# Designing a minibinder against a bacterial reactive intermediate/imine deaminase

Target sequence: MKKIINSSDAPSAIGTYSQAVLADKFLYISGQIPLEPSSMKLVEGVDNQIRKVFQNISAILKEAEMDFSNIIKLNILLDDLENFSLVNEIMSEIFIEPYPARAAYEVSKLPKNSSIEIETIAFKDSDN

Starting binder sequence: GRELVTFRMTRRQAKALRAKLARLTRANKYGSKDWKWYDYAWAKVAGAIFLAKGDTVVFSIYLR

Here is the predicted structure of the unmutated complex.
Amino acid sequence: MKKIINSSDAPSAIGTYSQAVLADKFLYISGQIPLEPSSMKLVEGVDNQIRKVFQNISAILKEAEMDFSNIIKLNILLDDLENFSLVNEIMSEIFIEPYPARAAYEVSKLPKNSSIEIETIAFKDSDN
Amino acid sequence: GRELVTFRMTRRQAKALRAKLARLTRANKYGSKDWKWYDYAWAKVAGAIFLAKGDTVVFSIYLR
């Protein structure tokens, strides 16, 4: 059972992809970049970009009746690994033990010259 | 079913509540009924603080 998830509070899918796909209890969220949903413009500043990506992920989670606590895996793409410590600081605002699984790595270039992109997998517990 | 209650408070109040819920979560055995409710409540408050645009934080939780 596959369902397409689309939130108007996250950047629209403007290519050959869905914002997210719900397959049974697993939500696969396309890589989010720090675009403001209404303007589709990149927010300025690395701190703001990290926060905006999580805000966009949150909007998509909400459409699937989930929240940050349902996240089980994050793939974090950075244009500069020096920003990884800032990602950790911001993640500590929205996650508590047990933390989601995570990978982080540096890439040569991200869409729209973003400093960060995050691909997310979430899981809907049977109790919720 | 359980009642969903909406809370409205300042950012400062919400941060204090988040800290208290973290302590309550840690004070209970992982996976216990109380741990699960405190963990759930913490996540709702933390997410609301993170998403709030101003000094007012709004969130809803099911009472245990």

All structures and outcomes here are computed, so calling a design better or worse reflects a prediction and not a measured affinity.

## Around target E93 and I94

The first mutant, A46E, comes out far behind the starting design in the prediction. Binder A46, on helix 2, only grazes target E93 and I94. The mutant has no reliable docked structure, so any explanation is an inference: glutamate may need more room than this spot offers, and it brings a negative charge close to E93. The starting design remains the reference, the best design so far and the base for each new mutant.

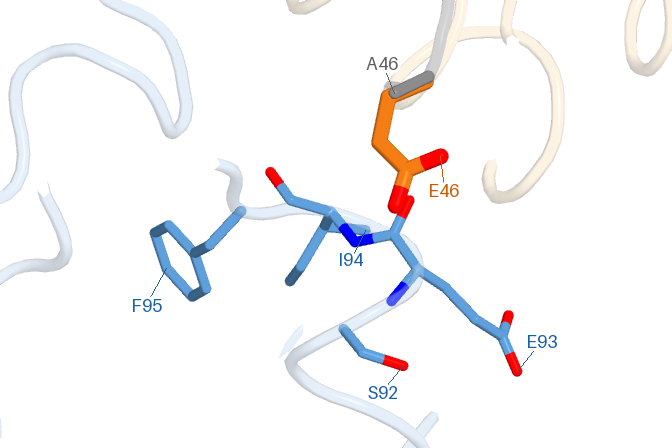
A46E overlaid on the starting design's pose near target S92, E93, I94 and F95, with the old side chain gray, the new one orange and target residues blue. Each close-up shows one of several predicted models, with close polar atoms joined by dashes; the text follows the consensus of the predictions, so the two can differ.

With R18Q, predicted binding is also greatly reduced. Binder R18 reaches from helix 1 to hydrogen bond with the backbone of target E93. Glutamine can donate hydrogen bonds too, but it is shorter and uncharged, so it may fail to hold this edge of the site. The model cannot place the mutant with confidence, and R18 stays.

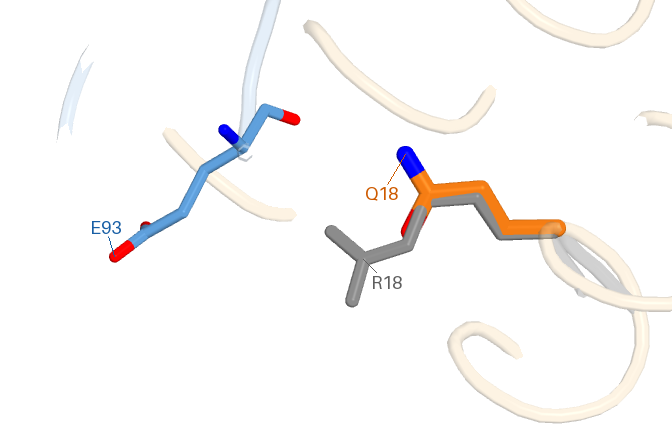
R18Q overlaid on the starting design's pose, next to target E93.

## The I96–P98 loop and the neighboring helices

Combining D39N with L51A gives a poorer predicted binder. On the binder's helix 2, N39 skims target I96 and E97 just as D39 did. The clearer change is at binder position 51, where leucine rests against target Q55 and S58 but alanine makes no consistent contact. Binder F50 also loses target I90, and a new salt bridge between binder R26 and target E97 evidently does not compensate. Losing the leucine is the likelier cause, though the pair cannot be separated. Neither mutation is kept.

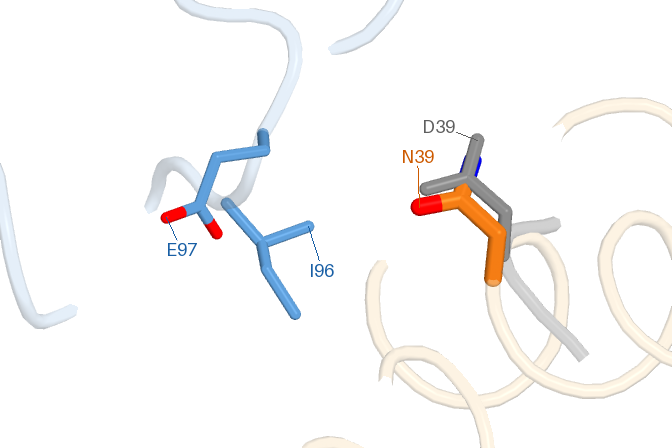
D39N beside target I96 and E97.

Computed binding goes down sharply for Y30F plus F50L. In the reference, binder Y30 lies against target P98, while binder F50 nestles among target R51, F54, F68, I90 and I94. The mutant yields no trustworthy pose. I suspect that leucine cannot fill the space of a phenyl ring in that largely hydrophobic patch, but losing the Y30 hydroxyl could matter too. Both mutations are dropped.

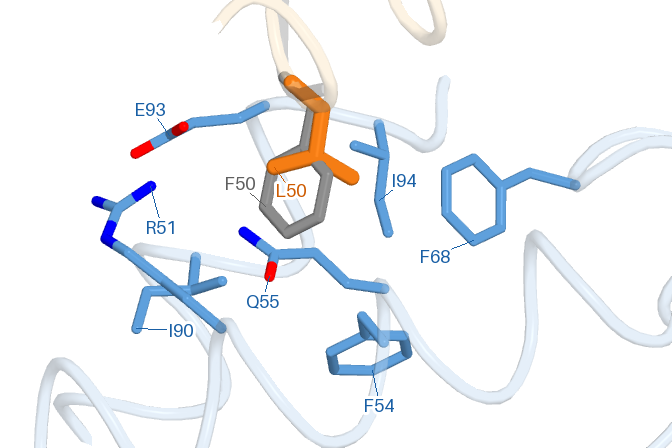
F50L overlaid on the starting design's pose, among target R51, F54, Q55, F68, I90, E93 and I94.

D39R comes out far ahead in the prediction. Where the binder's aspartate hardly reached target I96 and E97, arginine packs against I96, E97 and P98 and hydrogen bonds to the backbone of all three. A long side chain tipped with several hydrogen bond donors suits a loop with exposed carbonyls. Removing a negative charge near E97 may help as well, although the earlier asparagine did that without forming these bonds. This mutant becomes the reference.

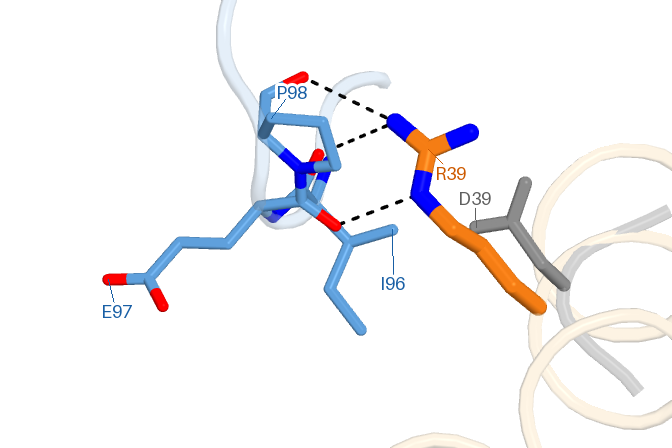
D39R with target I96, E97 and P98.

## The surface between target F68 and I96

Predicted affinity increases again with W37Y and A43Y together. Binder position 37 makes no lasting contact with the target as either residue. At binder position 43, alanine only brushed target S69, whereas tyrosine packs against F68, S69, F95 and I96 and hydrogen bonds to the I96 backbone. Binder F50 adds a contact with target Q55, and binder R39 stops packing against E97. The contacts point to Y43 covering a mostly hydrophobic surface that alanine left open, though W37Y could contribute indirectly. Both mutations go into the new reference.

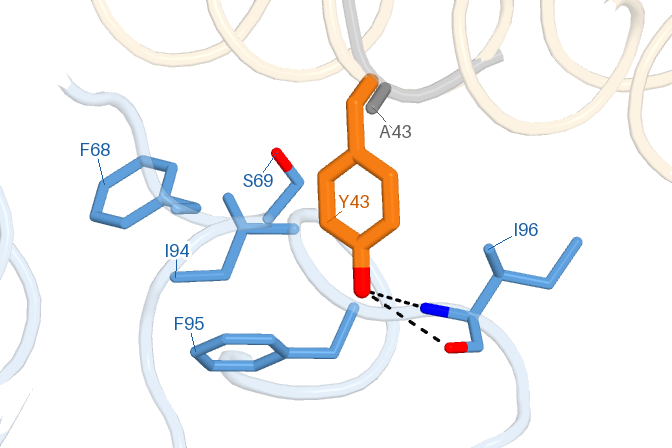
A43Y with target F68, S69, I94, F95 and I96.

For W42Y with G47E, predicted binding is essentially unchanged. Binder W42 lies across target I94, F95 and I96. The smaller tyrosine gives up I94 but hydrogen bonds to the F95 backbone, and binder E47 reaches target F68, which glycine did not. Elsewhere, binder A46 settles against I94, binder R26 packs on I96 and forms a salt bridge with E97, and binder R39 loses its packing with P98. The gains and losses may simply cancel, and the reference stands.

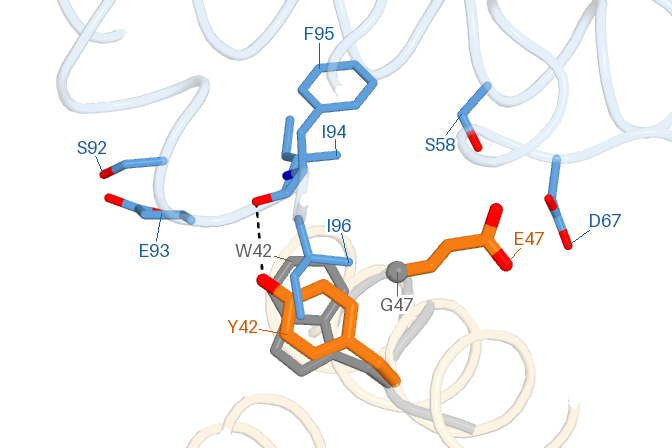
W42Y and G47E with target S58, D67, S92, E93, I94, F95 and I96.

Y43T with L51Q is a much poorer predicted binder. Of the tyrosine's partners on the target, threonine retains only S69. Binder Q51 trades the leucine's packing on target Q55 and S58 for a hydrogen bond to S58. Binder F50 loses I90, while binder R39 regains packing with E97. Two bulky side chains have become smaller or more polar at once, and the lost packing plausibly outweighs the new bond. Neither mutation is carried forward.

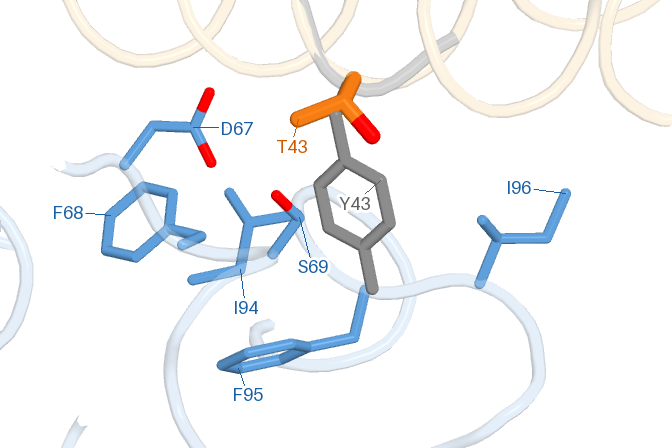
Y43T with target D67, F68, S69, I94, F95 and I96.

R26Q leaves computed binding about where it was. Binder R26, on helix 1, makes only glancing contact with target I96 in the reference, and glutamine makes no persistent contact. The salt bridge to E97 seen in some other mutants is absent from the reference, so there is probably little to lose here. The reference keeps R26.

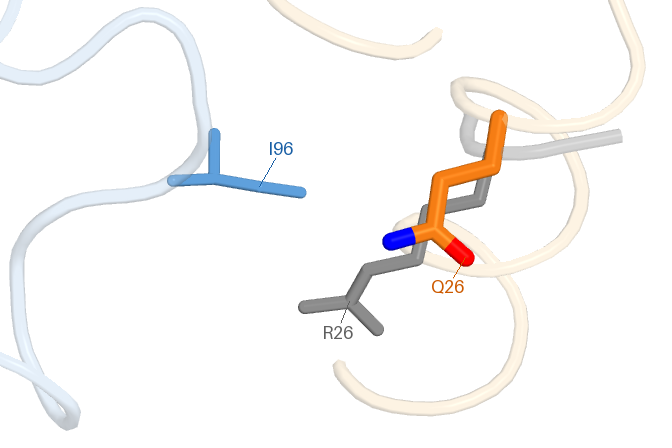
R26Q near target I96.

Y43F together with L51M comes out level in the prediction. Binder F43 covers the same target residues as tyrosine, namely F68, S69, F95 and I96, but lacks the hydrogen bond to the I96 backbone. Binder M51 takes over the leucine's contacts with Q55 and S58. This suggests that the ring at position 43 matters more than its hydroxyl. With no gain, the reference does not change.

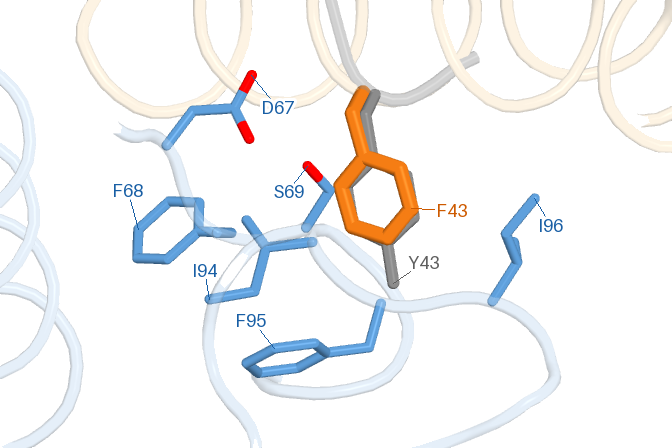
Y43F with target D67, F68, S69, I94, F95 and I96.

Predicted affinity decreases when Y43M is paired with L51E. Binder M43 still reaches target F68, S69, F95 and I96, without the backbone hydrogen bond. Binder E51 behaves like the earlier glutamine, bonding to S58 in place of packing. Binder R39 again packs on E97, and binder F50 loses I90, as it has whenever position 51 became small or polar. The cost could come from the glutamate, from a flexible methionine fitting less snugly than a ring, or from both. The pair is discarded.

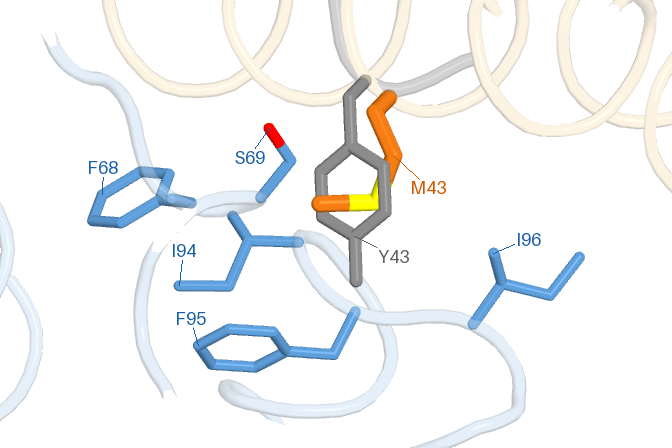
Y43M with target F68, S69, I94, F95 and I96.

On its own, Y43L comes out behind in the prediction. The binder's leucine touches target S69 and I96 but loses F68, F95 and the backbone hydrogen bond, and binder F50 loses Q55. This single mutation shows that position 43 matters in its own right. Hydrophobicity alone seems insufficient, presumably because a shorter, branched side chain cannot span the surface. Y43 is retained.

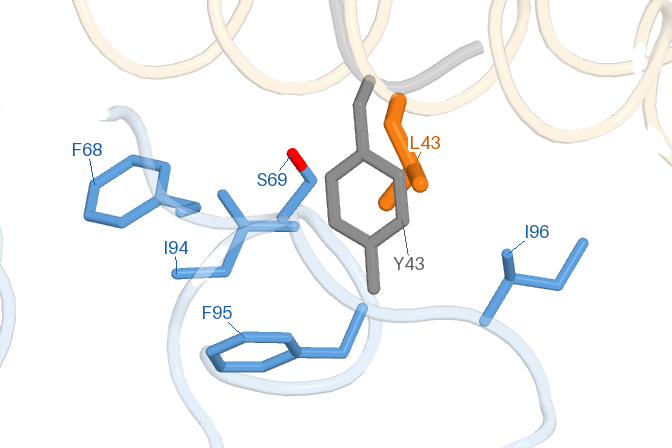
Y43L with target F68, S69, I94, F95 and I96.

With W42F and Y43A, computed binding drops steeply. Binder F42 keeps target F95 and I96 but lets go of I94, and A43 is back to a faint contact with S69. As in the W42Y mutant, binder A46 packs on I94 and binder R26 engages I96 and E97. Those extra contacts apparently cannot make up for shrinking two adjacent aromatic residues, and both mutations are set aside.

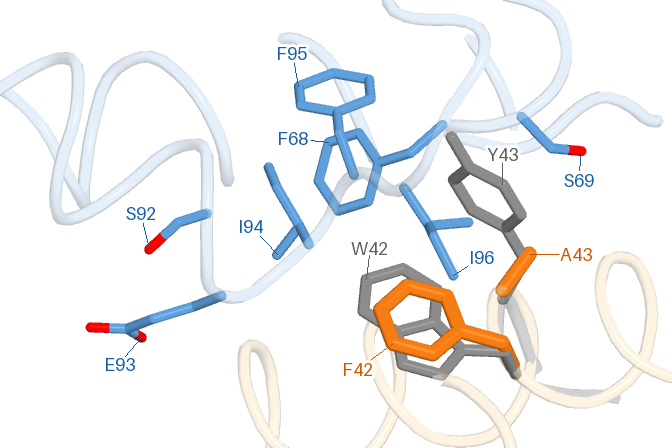
W42F and Y43A with target F68, S69, S92, E93, I94, F95 and I96.

Y43A paired with V58T also reduces predicted binding. Binder position 58, on the second strand, has no stable target contact as valine or threonine. Binder A43 again scarcely meets S69, binder R18 loses its hydrogen bond to E93, and binder F50 loses Q55. Since Y37 is still present, this supports Y43 as the main source of the earlier joint gain. The drop is milder than with W42F, hinting that the tryptophan also contributes. The reference is left as it is.

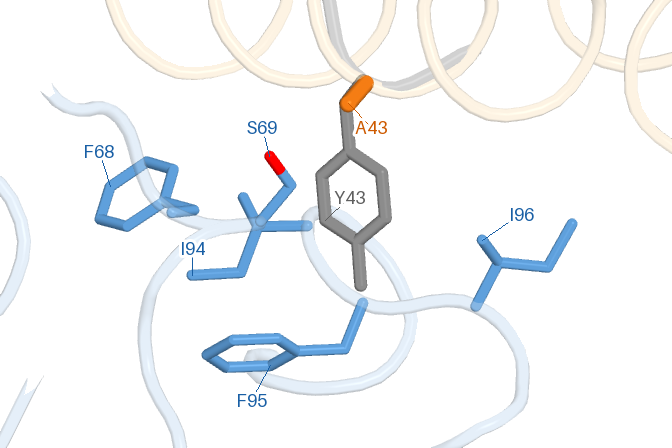
Y43A with target F68, S69, I94, F95 and I96.

## From target I94 across to Q55 and S58

A46L falls far behind in the prediction. Leucine packs against target F68 and I94, where the binder's alanine only grazed E93 and I94, but its neighbors rearrange. Binder F50 loses target R51 and I90, picking up S58 and a backbone hydrogen bond to Q55. Binder L51 loses Q55, and binder R26 gains I96. The larger side chain seems to wedge F50 out of its seat. Since glutamate also fares badly here, limited room is the simplest explanation, and A46 stays.

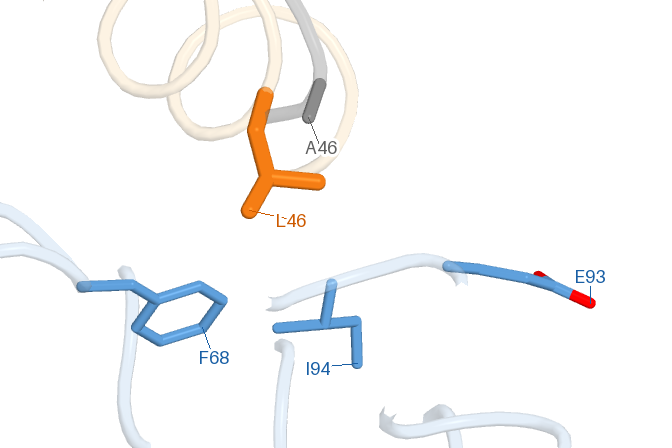
A46L with target F68, E93 and I94.

L51M alone makes no real difference to predicted binding. The binder's methionine packs against target Q55 and S58 just as leucine does, consistent with this spot accepting either medium-sized hydrophobic side chain. The reference keeps L51.

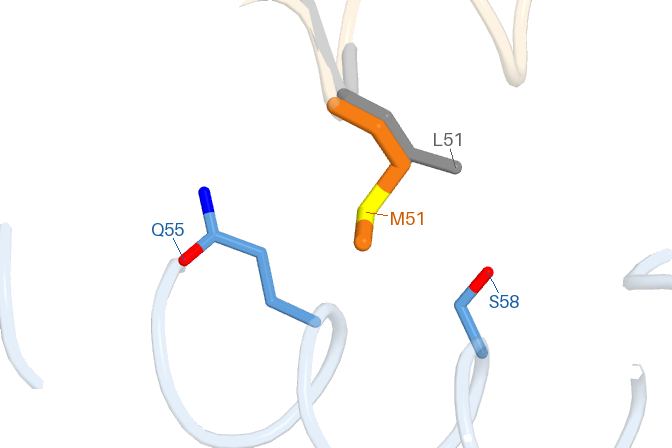
L51M with target Q55 and S58.

## What this target wants from a binder

The best design carries W37Y, D39R and A43Y. It is a far better predicted binder than the start, and its interface is modelled with confidence.

Final binder sequence: GRELVTFRMTRRQAKALRAKLARLTRANKYGSKDWKYYRYAWYKVAGAIFLAKGDTVVFSIYLR

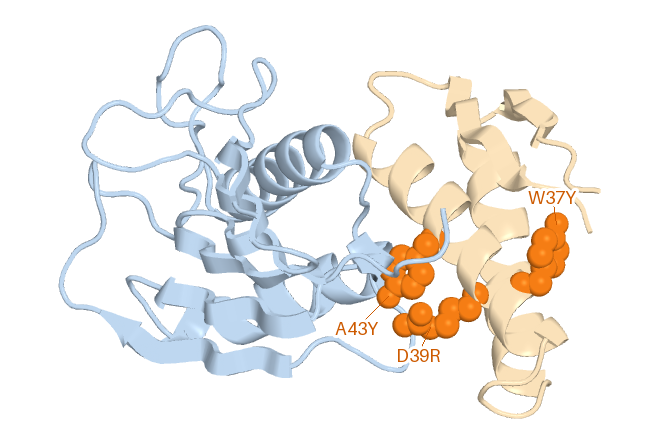
The final complex, with the target pale blue, the binder pale orange and the side chains that differ from the start as orange spheres.

The predictions favor an interface built mostly on binder helix 2. Position 43 does best with an aromatic ring, tyrosine or phenylalanine, spanning target F68, S69, F95 and I96. W42 covers I94 through I96, with tyrosine tolerated there when paired with G47E. F50 sits in the patch around F54, F68, I90 and I94 and is best left alone, although it was never changed by itself. Beside it, leucine or methionine suits position 51.

Around that core, the predictions favor arginines that reach the target's backbone: R39 for the I96–P98 loop and R18 for E93. The final model also has binder Y30 and W35 against P98, T25 against I96, and K44 in a salt bridge with D67, though none of these was tested individually. Binder R26 appears dispensable.

The changes to avoid, going by the predictions, are enlarging A46, replacing R18 with glutamine, giving up the ring at 43 and, less certainly, making position 51 small or polar. A new contact appears to help only when it leaves the existing core in place.